Substitutions in a minibinder against Paracoccus acetaldehyde dehydrogenase

The target was acetaldehyde dehydrogenase from Paracoccus: MNRITATQAALDLLAEIEATHGPVMFHLSGGCCDGTAPMVYAQGDFRIGANDVQLGTVGTAPFWTGSLQAEAWADTDLAVDAVPGRGSGFSLDNAMDRHFVLRPPTCAA

The starting minibinder was: SLKMKLVRRLYRIVKKFYPNLSKRQMENFRRWLKWVQNSDAAKFTDEEIEQRVDHLARFKGPDVDRDELLREVLNAFDDYKRAQ

All structures and binding outcomes described here were computed, and none was measured in an experiment.

Trial 1 changed Arg58 to Tyr in helix 3 of the starting binder, the initial template. The arginine lay against target Phe46, hydrogen-bonded with the backbone of target Arg47 and formed a salt bridge with target Asp52. Predicted binding was reduced. The variant had no reliable placement on the target, perhaps because a neutral ring could not replace the charge pairing.

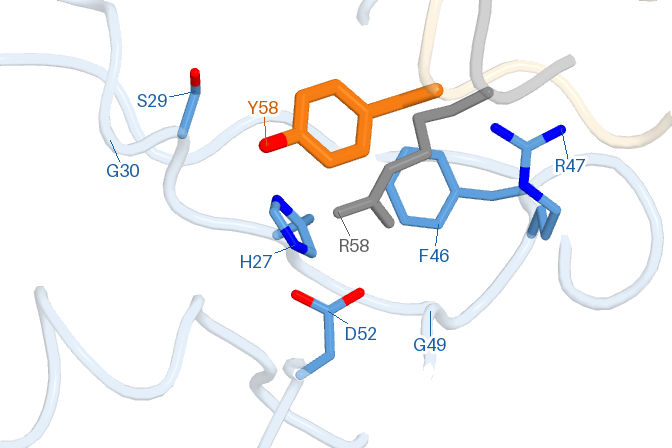
Binder Arg58 to Tyr, with the old side chain in gray, the new one in orange, and target residues including Phe46, Arg47 and Asp52 in blue. Dashes in these pictures mark polar contacts in a single prediction; only those that persist from model to model count as bonds in the text.

Trial 2 changed binder His55 to Phe, also in helix 3. The histidine touched target Met39 and hydrogen-bonded to target Tyr41. This variant ranked lower, and its position was uncertain. Phenylalanine has no ring nitrogens, so it may have kept the bulk of a ring without the compensating hydrogen bond.

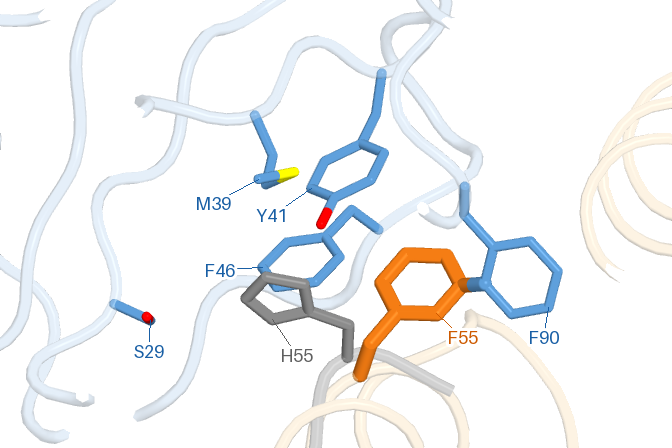
Binder His55 to Phe, near target Met39, Tyr41 and Phe90.

In trial 3 the substitution was Asn28 to His, in binder helix 2. The asparagine rested on target Phe90 and hydrogen-bonded to its backbone and to target Asn94. Predicted affinity decreased. No dependable arrangement emerged, but a rigid imidazole may have been unable to match the small amide's bonding geometry.

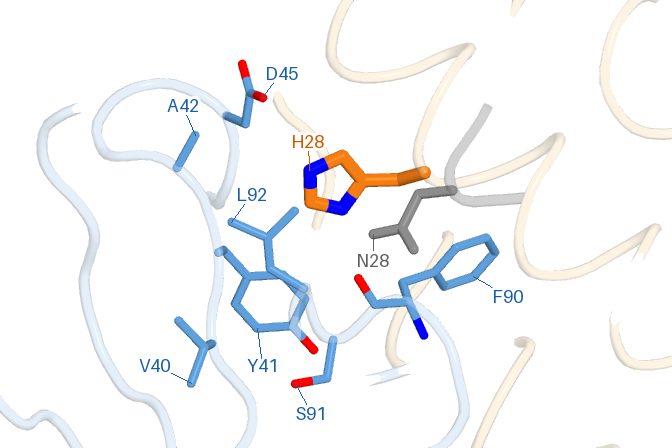
Binder Asn28 to His, near target Asp45, Phe90 and Leu92.

Trial 4 combined Gln25 to Arg, Asn28 to Tyr and Arg58 to Leu. Binder Gln25, in helix 2, touched target Asp45 and bonded to its backbone, while the other two held the polar contacts described above. The combination was inferior by the score and could not be placed with confidence. Lost hydrogen bonds and charge pairing were plausible causes, though no single substitution could be blamed.

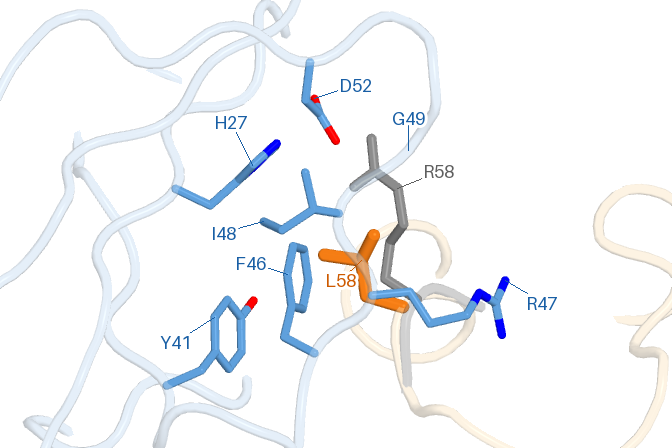
Binder Arg58 to Leu, overlaid on the template's pose, with target Phe46, Arg47 and Asp52.

Trial 5 changed Asn28 to Phe, along with Glu48 to Val and Lys60 to His in helix 3. Binder Asn28 met target Phe90 and Asn94, binder Glu48 touched target Cys33, and binder Lys60 lay against target Gly44 and Asp45, sharing a backbone hydrogen bond with the latter. The set was predicted to destabilize the complex. Its contacts were unresolved. A ring at position 28 may again have fitted poorly, but the other changes could also have contributed.

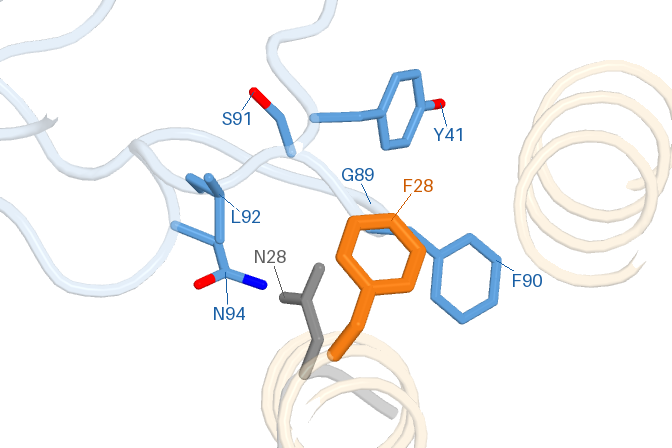
Binder Asn28 to Phe, overlaid on the template's pose, with target Phe90, Leu92 and Asn94.

Trial 6 changed binder Arg58 to Glu, reversing the charge that paired with target Asp52. The design ranked lower. Although its binding geometry was uncertain, repulsion between the two carboxylates was a reasonable explanation.

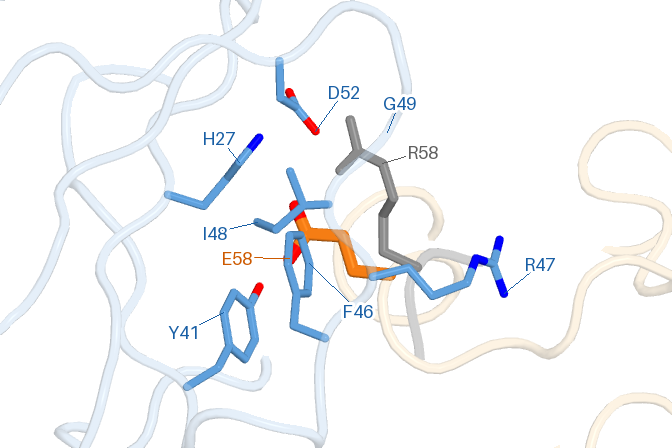
Binder Arg58 to Glu, overlaid on the template's pose, with target Arg47 and Asp52.

Trial 7 changed Glu47 to Leu, at a position in binder helix 3 that made no consistent contact with the target. Predicted binding was reduced, and the variant found no well-defined placement. The contacts did not explain this result.

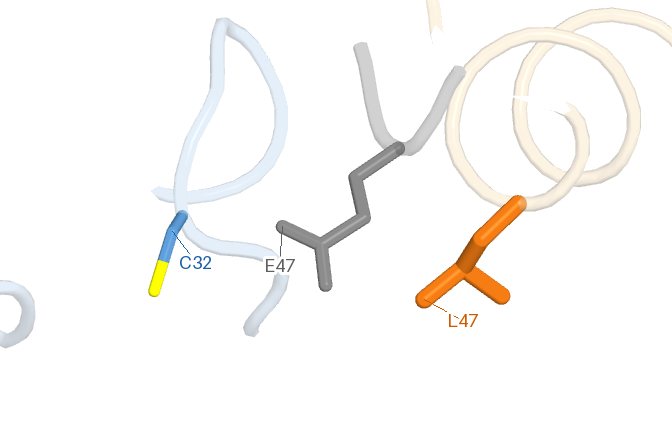
Binder Glu47 to Leu, shown with target Cys32.

Trial 8 combined Arg24 to Leu in helix 2 with Gly61 to Trp and Asp63 to Trp in the loop after helix 3. Binder Arg24 touched target Ala42 and formed a salt bridge with target Asp45, while both loop residues only grazed target Arg47. Predicted affinity decreased, with no trustworthy geometry to inspect. Removing the salt bridge, crowding the loop with large rings, or both could have been responsible.

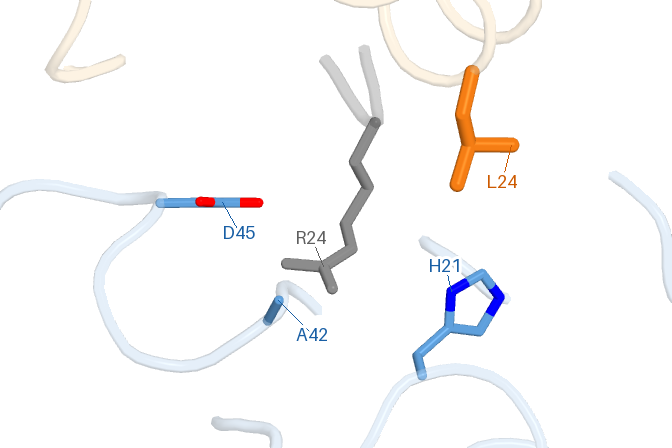
Binder Arg24 to Leu, near target His21, Ala42 and Asp45.

Trial 9, still on the starting design, changed binder His55 to Asp, replacing the ring that met target Met39 and Tyr41. Predicted binding was improved, and this variant became the template. The aspartate lay against target Phe90, while binder Phe29 lost its contact with that ring. It also sat near the like charge of target Asp34, so the contacts did not readily explain the gain. Since phenylalanine had ranked lower here, a smaller polar side chain may simply have fitted better.

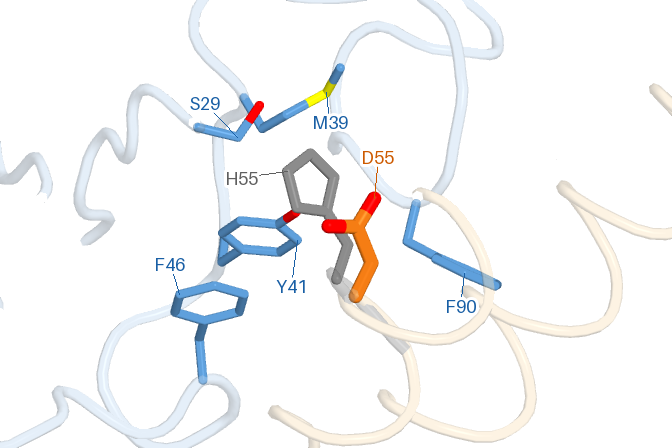
Binder His55 to Asp, near target Met39, Tyr41 and Phe90.

Trial 10 changed binder Arg58 to His, at the contact with target Phe46, Arg47 and Asp52. Predicted affinity decreased sharply, and the binder's placement became uncertain. Histidine is shorter and mostly uncharged at neutral pH, so it probably could not maintain the salt bridge.

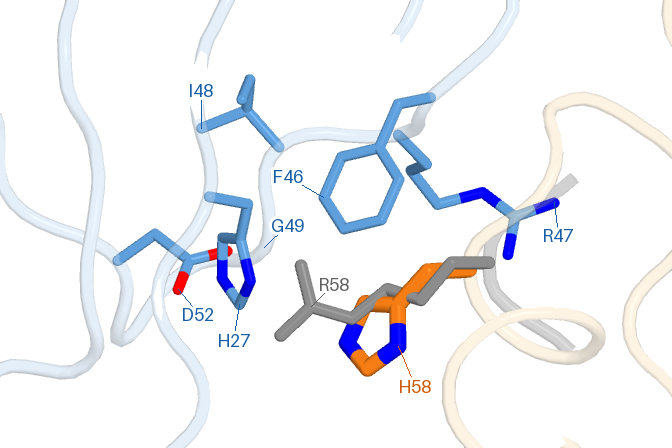
Binder Arg58 to His, near target Phe46, Arg47 and Asp52.

Trial 11 made the helix 3 substitutions Asp55 to Asn, Leu56 to Asn and Arg58 to Tyr. Binder Asp55 and Leu56 both rested on target Phe90, and the arginine paired with target Asp52. The variant was far inferior by the score and gave no reliable contacts. Tyrosine at 58 had already ranked lower alone, and a polar residue at 56 may have weakened hydrophobic packing, but the effects could not be separated.

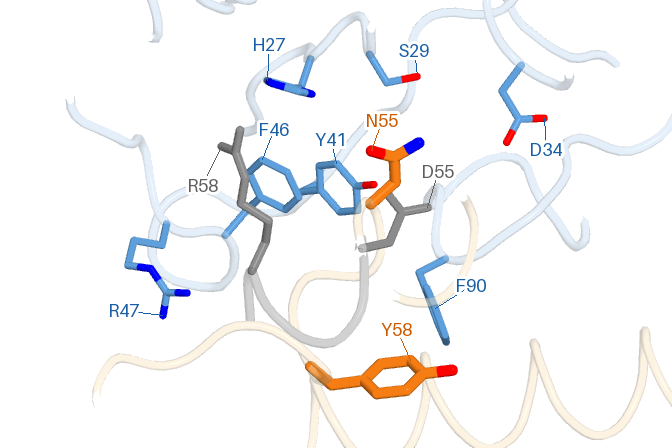
Binder Arg58 to Tyr and Asp55 to Asn, overlaid on the template's pose, with target Asp34, Phe46, Arg47 and Phe90.

Trial 12 changed Trp32 to Gly in binder helix 2, removing an indole that lay across target Gly89 and Phe90. Predicted affinity increased greatly, and Gly32 joined Asp55 in the template. The glycine only brushed those target residues. Meanwhile binder Arg31 gained contact with target Phe90, and binder Gln51 lost contact with target Cys33. Glycine usually costs helix stability, so the gain suggested that the tryptophan had been keeping this target loop from settling against the binder.

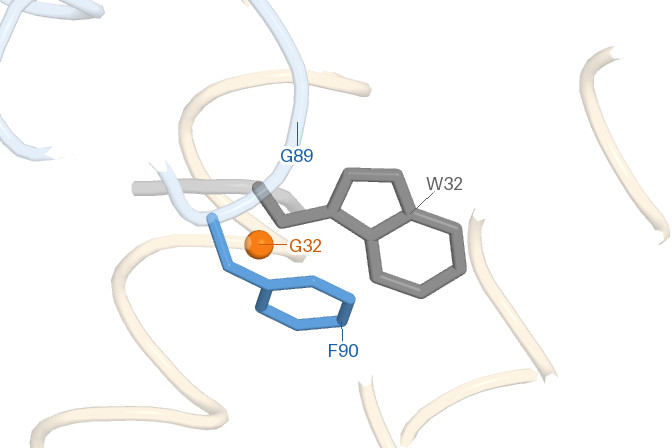
Binder Trp32 to Gly, beside target Gly89 and Phe90.

Trial 13 changed Gln51 to Tyr in binder helix 3, where the glutamine made only glancing contact with target Ser29 and Gly31. The variant ranked far lower. The tyrosine pressed against target Gly30 and Gly31 and hydrogen-bonded to their backbone, which did not account for the loss. Accommodating the ring may have cost more than these new contacts returned.

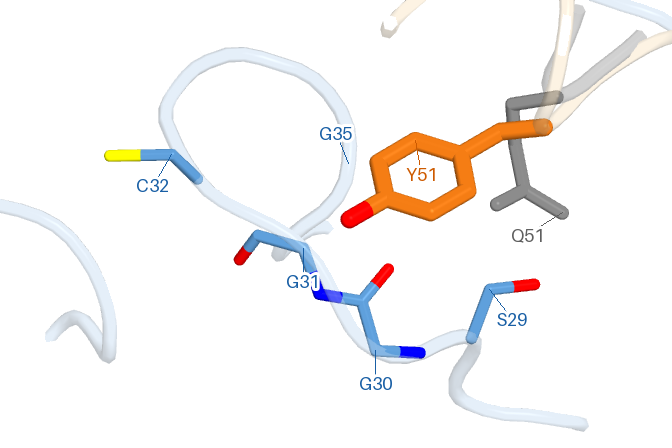
Binder Gln51 to Tyr, near target Ser29, Gly30 and Gly31.

Trial 14 changed binder Arg58 to Pro. Besides pairing with target Asp52, the arginine bonded through its own backbone to that of target Arg47. The substitution was predicted to destabilize the complex severely, and no clear arrangement emerged. Proline lacks both a charge and a backbone amide hydrogen, so it probably removed the salt bridge and distorted this part of the helix.

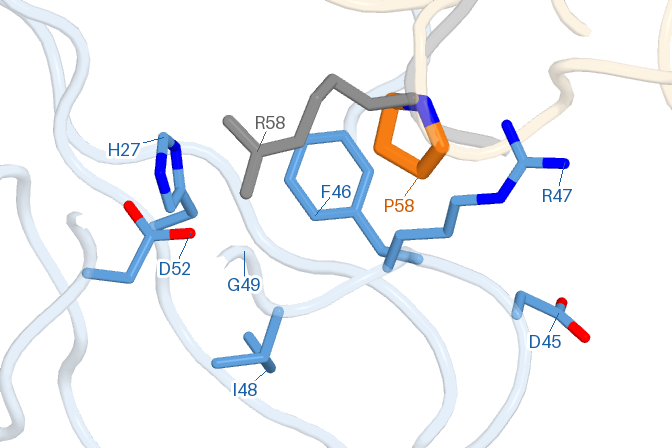
Binder Arg58 to Pro, overlaid on the template's pose, with target Phe46, Arg47 and Asp52.

Trial 15 changed binder Lys60 to Phe. In the template, the lysine touched target Gly44 and hydrogen-bonded with the backbones of target Gly44 and Asp45. The variant was superior by the score, and Phe60 was carried forward. The new ring had no persistent target contact, binder Arg31 lost its hold on target Phe90, and binder Ala57 lost a backbone hydrogen bond to target Arg47. These changes left the improvement unexplained.

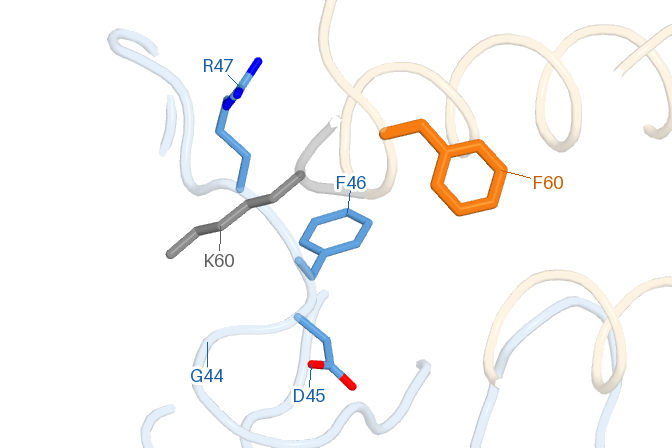
Binder Lys60 to Phe, near target Gly44, Asp45 and Arg47.

Trial 16 combined Leu56 to Met and Phe59 to Leu in helix 3 with Pro62 to Asp in the following loop. Binder Leu56 touched target Phe90, binder Phe59 sat among target Tyr41, Asp45, Phe46 and Phe90, and the proline grazed target Arg47. Predicted binding was improved, and all three entered the template. Binder Met56 and Leu59 kept their predecessors' partners, while Asp62 formed a salt bridge with target Arg47. Elsewhere, binder Arg52 regained the salt bridge to target Asp34 seen in the starting design, binder Arg58 lay against target Arg47 despite their like charges, and binder Arg24 lost its packing against target Asp45 but kept the salt bridge. Added charge pairing and more adaptable aliphatic side chains may both have helped, though no substitution was tested alone.

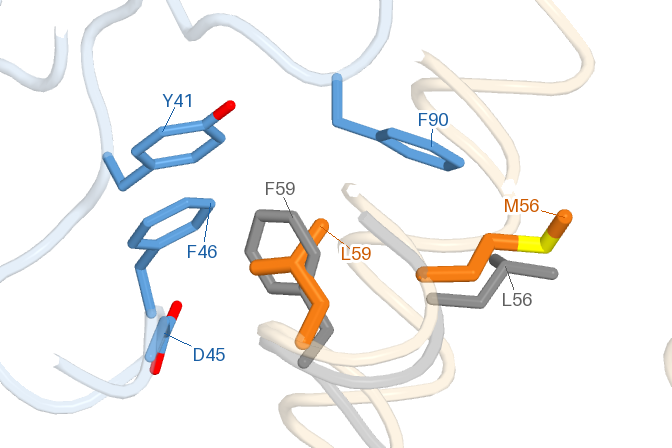
Binder Phe59 to Leu and Leu56 to Met, with target Tyr41, Asp45, Phe46 and Phe90.

The design from trial 16 was the best overall and ranked far higher than the start, with a confidently predicted interface. It carried Trp32 to Gly, His55 to Asp, Leu56 to Met, Phe59 to Leu, Lys60 to Phe and Pro62 to Asp.

Its sequence was: SLKMKLVRRLYRIVKKFYPNLSKRQMENFRRGLKWVQNSDAAKFTDEEIEQRVDDMARLFGDDVDRDELLREVLNAFDDYKRAQ

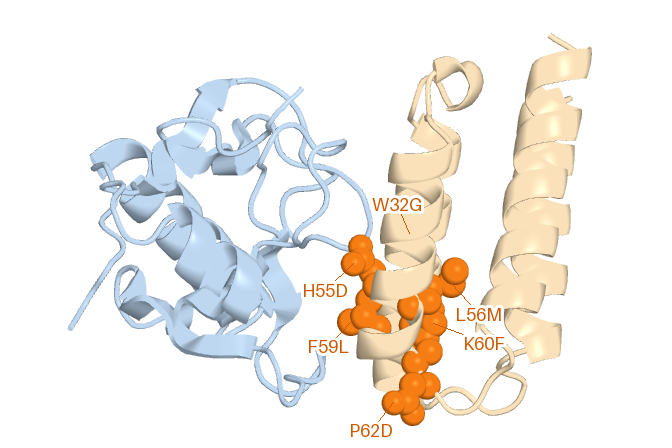
The whole final complex, with the target in pale blue, the binder in pale orange, and side chains that differ from the start as orange spheres.

The predictions favored a binder that surrounded target Phe90 without crowding its loop. In the final complex, binder Asp55, Met56, Leu59 and now Phe60 all touched that ring, and Leu59 also reached target Tyr41 and Phe46. The preferred pattern was hydrophobic side chains at binder positions 56, 59 and 60, a small aspartate at 55 and glycine at 32. Binder Arg31 and Trp35 covered neighboring parts of the same target loop.

Around this center, the predictions favored complementary charges: binder Arg24 with target Asp45, binder Arg52 with target Asp34, binder Arg58 with target Asp52, and binder Asp62 with target Arg47. The evidence was strongest for Arg58, since every variant that replaced it ranked lower. They also favored keeping the binder's small amide Asn28, which ended up bonded to target Asp45, and its Glu47, for no evident interface reason. The changes to avoid, by these predictions, were loss of the arginine at binder position 58 and bulky rings at positions 28, 32, 51 and 55.